Substitutions in a minibinder against the ribonuclease P protein component

The starting design is an 89-residue minibinder modelled against the ribonuclease P protein component from Mycobacteriales. All structures and binding effects described here are inferred by computation, not observed in experiments.

Target sequence: MLPEPHRLRRRADFASTVRRGKRAARQDVVVHALADAKAESLVGDPGPRFGLVVSKAVGPAVIRHRVARRLRHICASLVDEVSEGSYVVIRALPGSATATSAELDRQLRSGLRKLDLLSVGRSG

Starting binder sequence: SDELRESIISQYRERLKDLSPKQQALFLDLMESALEALEEGTPLVIEDIGSPKGPSGFSKEDIKSPEDVIEVMEFLFELAKSEEADEDQ

Backbone model:
């Protein structure tokens, strides 16, 4: 019997991001983002949080692992550029299987900028 | 498993009727992806990126019970529901 509150909060936070957040679709990814999601989480990390969804529509498992790895690396590079306290959910579309990392990076940044979550002066 | 799949479908049947065919297809795709992740340990991938220990996900480790699967399915349903909010036809 072990539903731990911190475990439930994290999954619920990503679901809430999709339901309550803003959405920006790009050619090979869809971005959902919710600013100020940290209002409830006093114990959460100060940086943004990213969730990635790569389904079978993208391809076989090997391809899905590769796409997820690319998106994970791009998100890691975005941690300092996305608004603190934001939750971001990224769903890979089928075209991501053949998209370059540069194209995915550009699309994620474009989506986040559209949603006003890409902080130009985060480091300054 | 076939039993879990049937349980999920039964649980969502009425709610799926409120979705467009495109949204329904997306939900079913996401459901199958989640079931595969549970059985084979491949990531469906819900990750908490930004951890000092690196971009470790919690997909495989966090999806250890049927309750975890249901929580993921609710998230996936919201994703499917959101699909037609824009211009994808």

Residues belong to the binder unless marked as the target's. The binder lays two helices and a short strand against an arginine-rich surface. On helix 2, D29, S33 and E36 meet target S55, K56 and A57. L44 forms a backbone hydrogen bond with target V54 just ahead of the strand, where E47 and D48 pair with target arginines. Helix 3 sets F75 and L79 on a hydrophobic patch around target V18 and V53, flanked by salt bridges from D68 and E71 to target R11, and from loop residues E83 and D86 to target R23.

Each mutant is built on and compared with the template, meaning the best design so far.

The first mutant combines F75Y and D86E and is computed to be strongly unfavorable. F75 lies against target F14, A15, V18, V53 and V89, whereas tyrosine meets target R11, F14 and A15. E86 does not keep the salt bridge to target R23, and S82 loses its hydrogen bond there too. A hydroxyl may suit the hydrophobic patch poorly, though either substitution could be responsible.

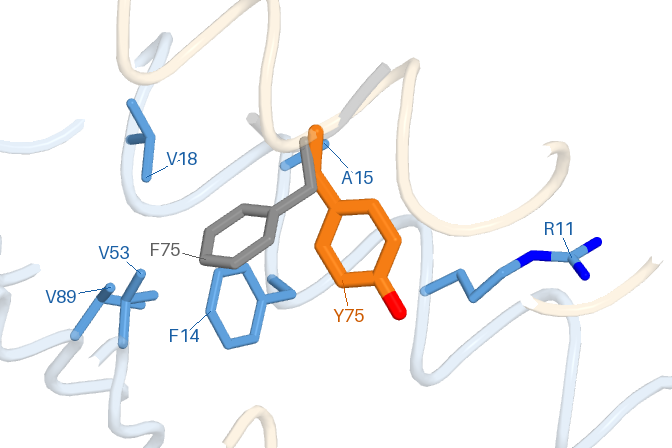
F75Y is shown with target R11, F14, A15, V18, V53 and V89, with the old side chain gray, the new one orange and target residues blue. Dashes in these pictures mark polar contacts in a single prediction; the discussion ignores those that don't recur across predictions.

L26W, P43L and D48W together are computed to be highly unfavorable. On helix 2, W26 keeps the contact with target R91, while loop residue L43 only grazes target H65. W48 exchanges salt bridges to target R10 and R49 for packing around target F14, F50 and Y87. That broader contact does not rescue the combination.

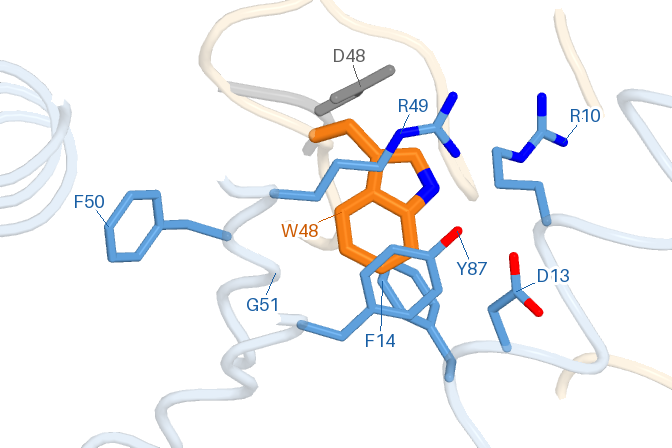
D48W is shown among target R10, D13, F14, R49, F50 and Y87.

With V45A and L76F, the effect is computed to be about neutral, and the template stays. In the strand, A45 gains a backbone hydrogen bond with target V54 and rests against target S55, where valine had only light contacts nearby. Position 76 on helix 3 has no consistent partner on the target as either leucine or phenylalanine.

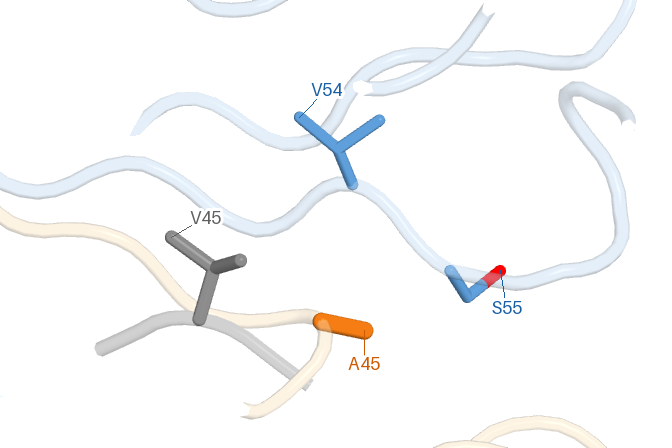
V45A appears beside target V54 and S55, with the old binder superimposed on the new pose.

Pairing L26Y with D48N is computed to be markedly unfavorable. Y26 makes little of the contact that leucine has with target R91, and uncharged N48 gives up the salt bridges to target R10 and R49. This mutant and the earlier one carrying L26W both put an aromatic ring at position 26 and remove D48, so the cause remains open.

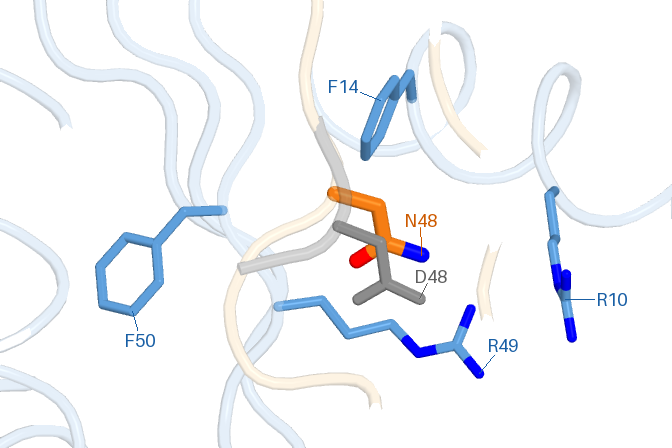
D48N is drawn with target R10, F14, R49 and F50.

The E32P and D68V mutant is computed to be unfavorable. Valine cannot replace the salt bridges from D68 to target R7 and R11. Position 32 only skims target K56 before and after, but proline may distort helix 2, which would fit neighboring S33 losing its packing against that lysine.

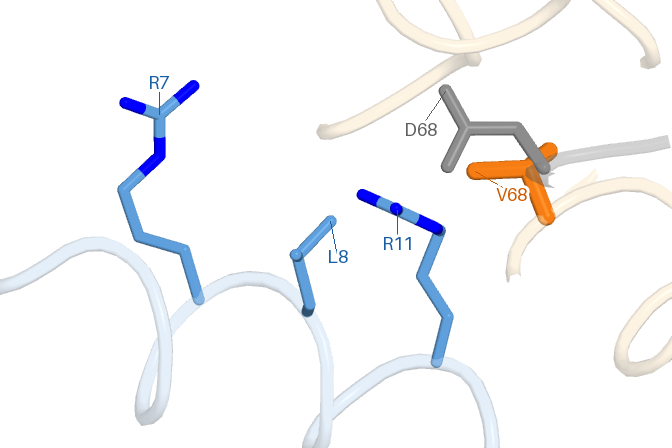
D68V is shown near target R7, L8 and R11.

E47A with D48S is computed to be roughly neutral and is not carried forward. The strand gives up its salt bridges to target R72, R10 and R49, while A47 gains a backbone hydrogen bond with target G51. These acids therefore look dispensable, perhaps because backbone pairing compensates. That casts some suspicion on the aromatic residues tried at position 26.

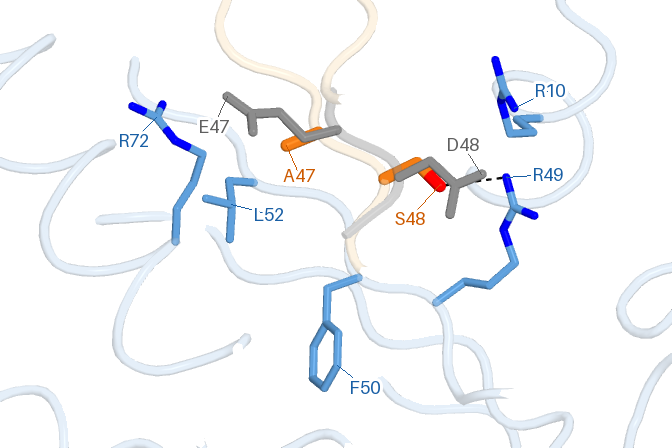
E47A and D48S appear with target R10, R49, F50, L52 and R72.

Introducing S33Y and E47V is computed to be unfavorable. Y33 reaches target V54 and R64, and its hydrogen bond moves from the backbone of target K56 to that of target V54. V47 leaves target R72 for target R10 and F14. Since the previous mutant tolerates losing E47, the bulky tyrosine or the branched valine is a likelier cause than the missing charge.

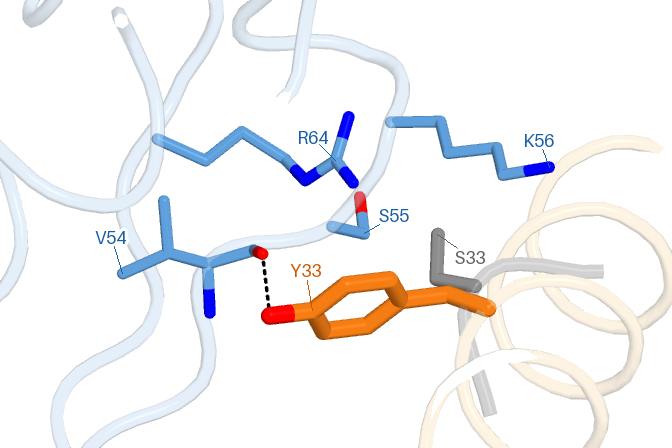
S33Y is shown against target V54, S55, K56 and R64.

The loop substitutions K53P and D62E are computed to be favorable, and both enter the template. Neither lysine nor proline at position 53 holds a contact with the target, and E62 only brushes target R11, to which the D62 backbone is hydrogen-bonded. The contacts do not explain the gain. Proline might restrain the loop, and removing a lysine might ease repulsion from this basic target.

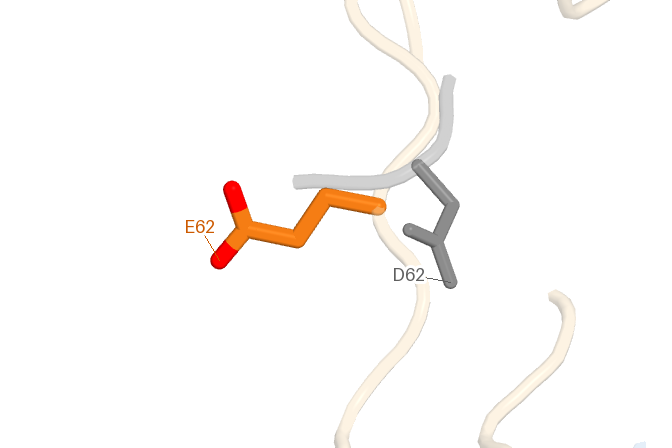
D62E is shown with the old binder superimposed on the new pose and no target residue near enough to draw.

G41S plus E78R is computed to be unfavorable. On helix 3, E78 rests against target V18 and R19, but arginine retains only a faint contact with target V18, plausibly because like charges repel. S41 loses a marginal loop contact with target H65, and the template's salt bridge from E84 to target R23 also disappears.

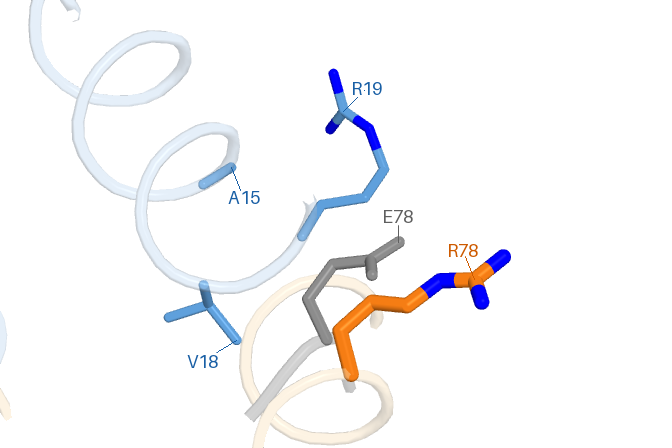
E78R is drawn beside target A15, V18 and R19.

For P43N, I46L and L79I, the net result is computed to be about neutral, leaving the template unchanged. N43 lets go of target R64 and H65. L46 preserves the strand's backbone bond with target L52 and adds contact with target A68, while I79 keeps target V18 and trades target V53 for target R91. The conservative hydrophobic exchanges seem tolerated, although gains and losses may cancel.

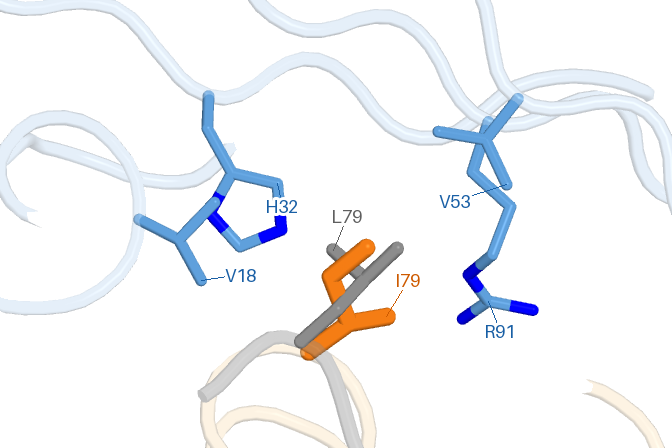
L79I is shown among target V18, H32, V53 and R91.

The combination of D29N, S33R and E78Q is computed to be unfavorable. N29 loses the hydrogen bonds to target S55 and the backbone of target A57. R33 still touches target K56 but no longer bonds to its backbone, and the binder changes position. Q78 keeps the contacts with target V18 and R19, which points tentatively to helix 2, now more positive beside a target lysine.

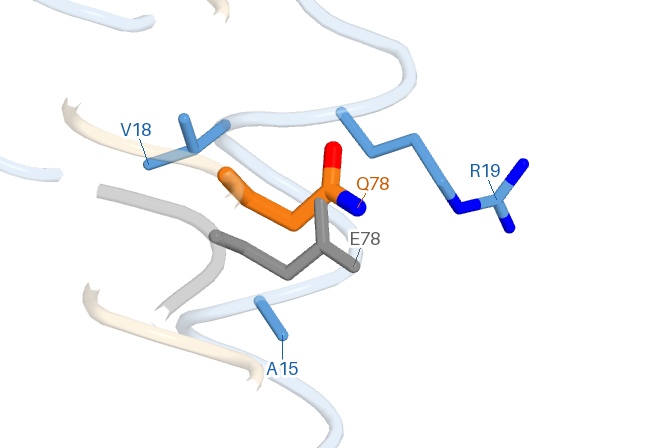
E78Q appears next to target A15, V18 and R19.

F75R together with E78K is computed to be severely unfavorable. The mutant cannot be placed reliably on the target, so its contacts are unknown. In the template, F75 covers the hydrophobic patch and E78 adjoins target R19. Putting positive charge at both sites probably combines poor burial with repulsion.

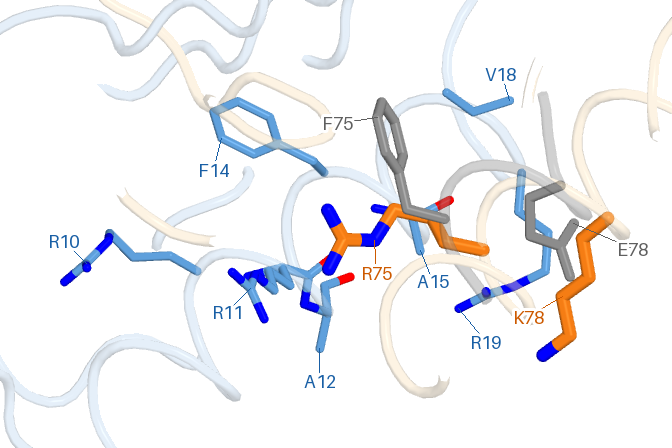
F75R and E78K are laid onto the earlier design's pose, near target R11, F14, A15, V18 and R19.

The consecutive substitutions E47A, D48G and I49P are computed to be favorable and join the template. In the K53P and D62E background, the old residues have only glancing contacts. Now A47 meets target R7, G48 pairs its backbone with target F50, and P49 nestles against target H6, F50, C75 and A76. The binder resettles, bringing L44 against target V53 and S55 and V45 against target F14, while F75 leaves target V89. Flexible glycine followed by rigid proline may help the strand's end fit, but no substitution can be credited alone.

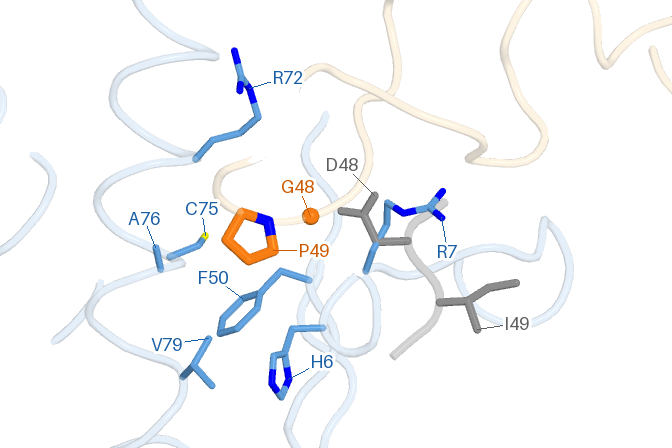
I49P and D48G are shown with target H6, R7, F50, C75 and A76, with the old binder superimposed on the new pose.

A mutant carrying E36R, L44Q and D86K is computed to be strongly unfavorable. Reversing the charge at position 36 removes the salt bridges to target K56 and R64. Q44 hydrogen-bonds to target R64 but gives up leucine's packing against target V53 and S55 and its backbone bond with target V54. Position 86 has no lasting contact before or after, so the other substitutions are the likelier causes.

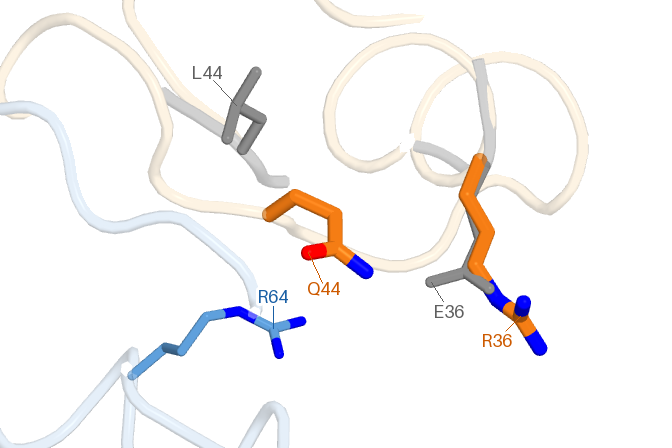
L44Q and E36R appear with target R64, with the old binder overlaid on the new pose.

Making P49H and G57W in the loop after the strand is computed to be unfavorable. H49 leaves proline's site around target F50 and C75 for target P48 and V79. W57 leans on target R11 in place of glycine's backbone hydrogen bond, and F58 loses contact with that arginine. The larger side chains may disturb the loop's close fit.

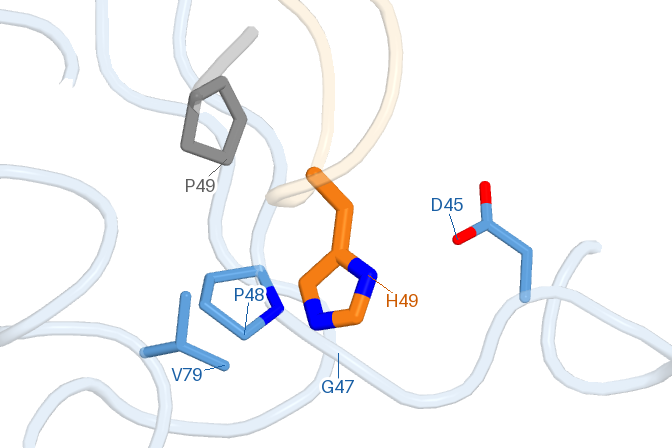
P49H is drawn with target D45, G47, P48 and V79, with the old binder overlaid on the new pose.

D68Q and D86F are jointly computed to be unfavorable. Glutamine loses the salt bridge to target R11, and position 86 stays disengaged. The binder moves, separating L44 from target V53 and A47 from target R7. Taken with the mutant containing D68V, this suggests that the charge at position 68 matters, though neither mutant isolates it.

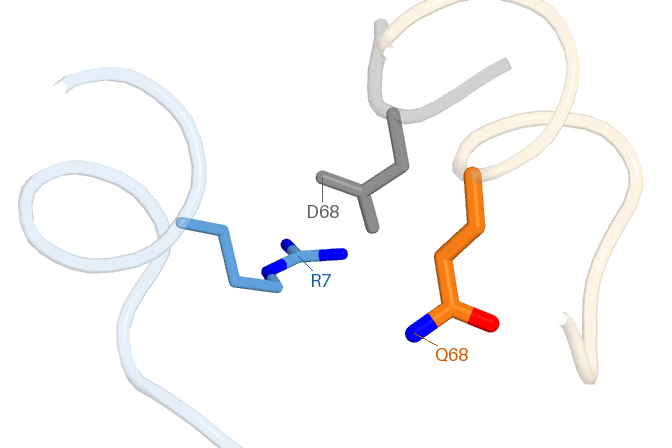
D68Q is shown near target R7, with the old binder superimposed on the new pose.

The loop pair P55G and F58Y is computed to be unfavorable. F58 lies against target R11 and F14, whereas Y58 contacts target R72 in an altered binding position. G55 loses proline's slight contacts with target R7, L8 and R9. Added flexibility, the new hydroxyl or both may rearrange the loop.

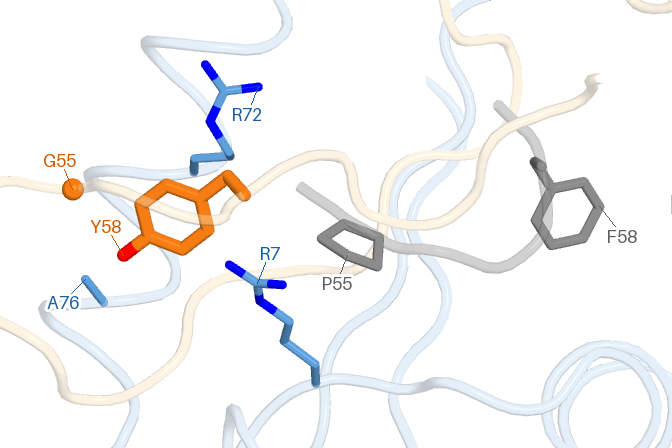
F58Y and P55G appear with target R7, R72 and A76, with the old binder overlaid on the new pose.

With D29W and D86I, the design change is computed to be unfavorable. Tryptophan replaces the hydrogen bond to target S55 with packing against target K56, and E36 loses its salt bridge to target R64. Position 86 again has no regular partner. Alongside the mutant containing D29N, this suggests a preference for a small acidic residue at position 29.

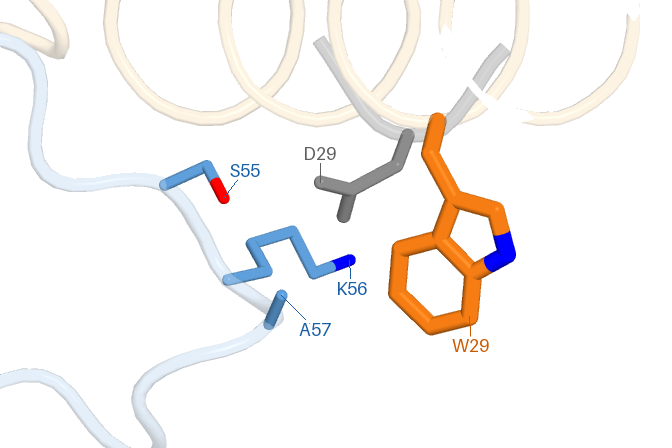
D29W is shown beside target S55, K56 and A57.

A37M with I46Q is computed to be favorable, and both are kept. Q46 gives up isoleucine's packing against target L52 but retains the backbone bond there and adds a hydrogen bond to target R72, a natural partner for its amide oxygen. Position 37 on helix 2 does not engage the target in either form, though methionine could act through the binder's own packing. Elsewhere, D29 gains packing with target A57, P43 with target H65 and L79 with target R91. The contributions of the substitutions cannot be separated.

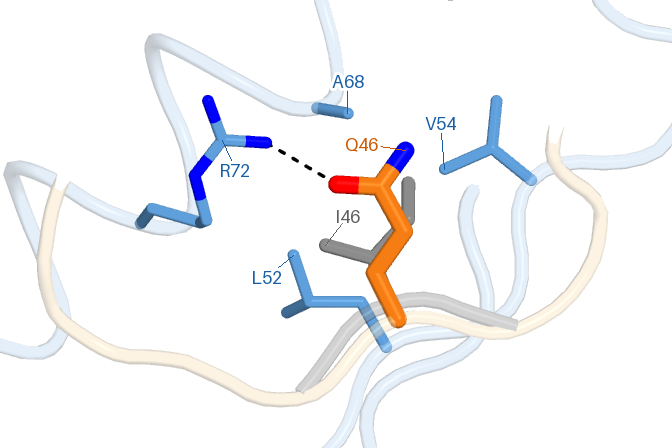
I46Q is drawn with target L52, V54, A68 and R72.

This last template is the best design overall. It carries A37M, I46Q, E47A, D48G, I49P, K53P and D62E, has a confidently predicted interface, and is computed to be far more favorable than the start.

Final binder sequence: SDELRESIISQYRERLKDLSPKQQALFLDLMESALEMLEEGTPLVQAGPGSPPGPSGFSKEEIKSPEDVIEVMEFLFELAKSEEADEDQ

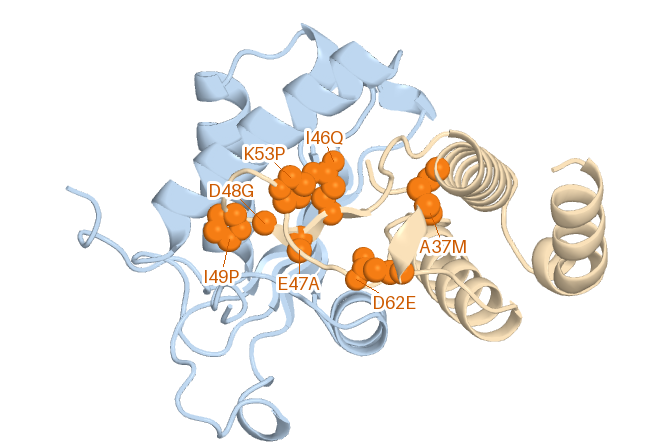
The whole final complex is shown with the target pale blue, the binder pale orange and the side chains that differ from the start as orange spheres.

Because every mutant combines substitutions, preferences at single positions are inferences. The predictions favor a hydrophobic center, with F75 and an aliphatic residue at position 79 covering the patch formed by target F14, A15, V18 and V53, supported by L44 and F58. Around it they favor acids at particular sites: D68 and E71 at target R11, E36 at target K56 and R64, and D29 at target S55. Small, polar S33 bonds to the backbone of target K56, and E83 pairs with target R23 and R91, although E83, like E71, is never varied.

Along the strand, the predictions favor backbone fit over added negative charge. The preferred arrangement has glutamine at position 46 reaching target R72, small residues at 47 and 48, and proline at 49 against target F50 and C75, with backbone bonds to target F50, L52 and V54. They weigh against combinations that put positive charge at positions 33, 36, 75 or 78, remove the acids at 29 or 68, add polarity at 44, 58 or 75, place proline within helix 2, or introduce large aromatic side chains at 26, 29, 33, 48 or 57.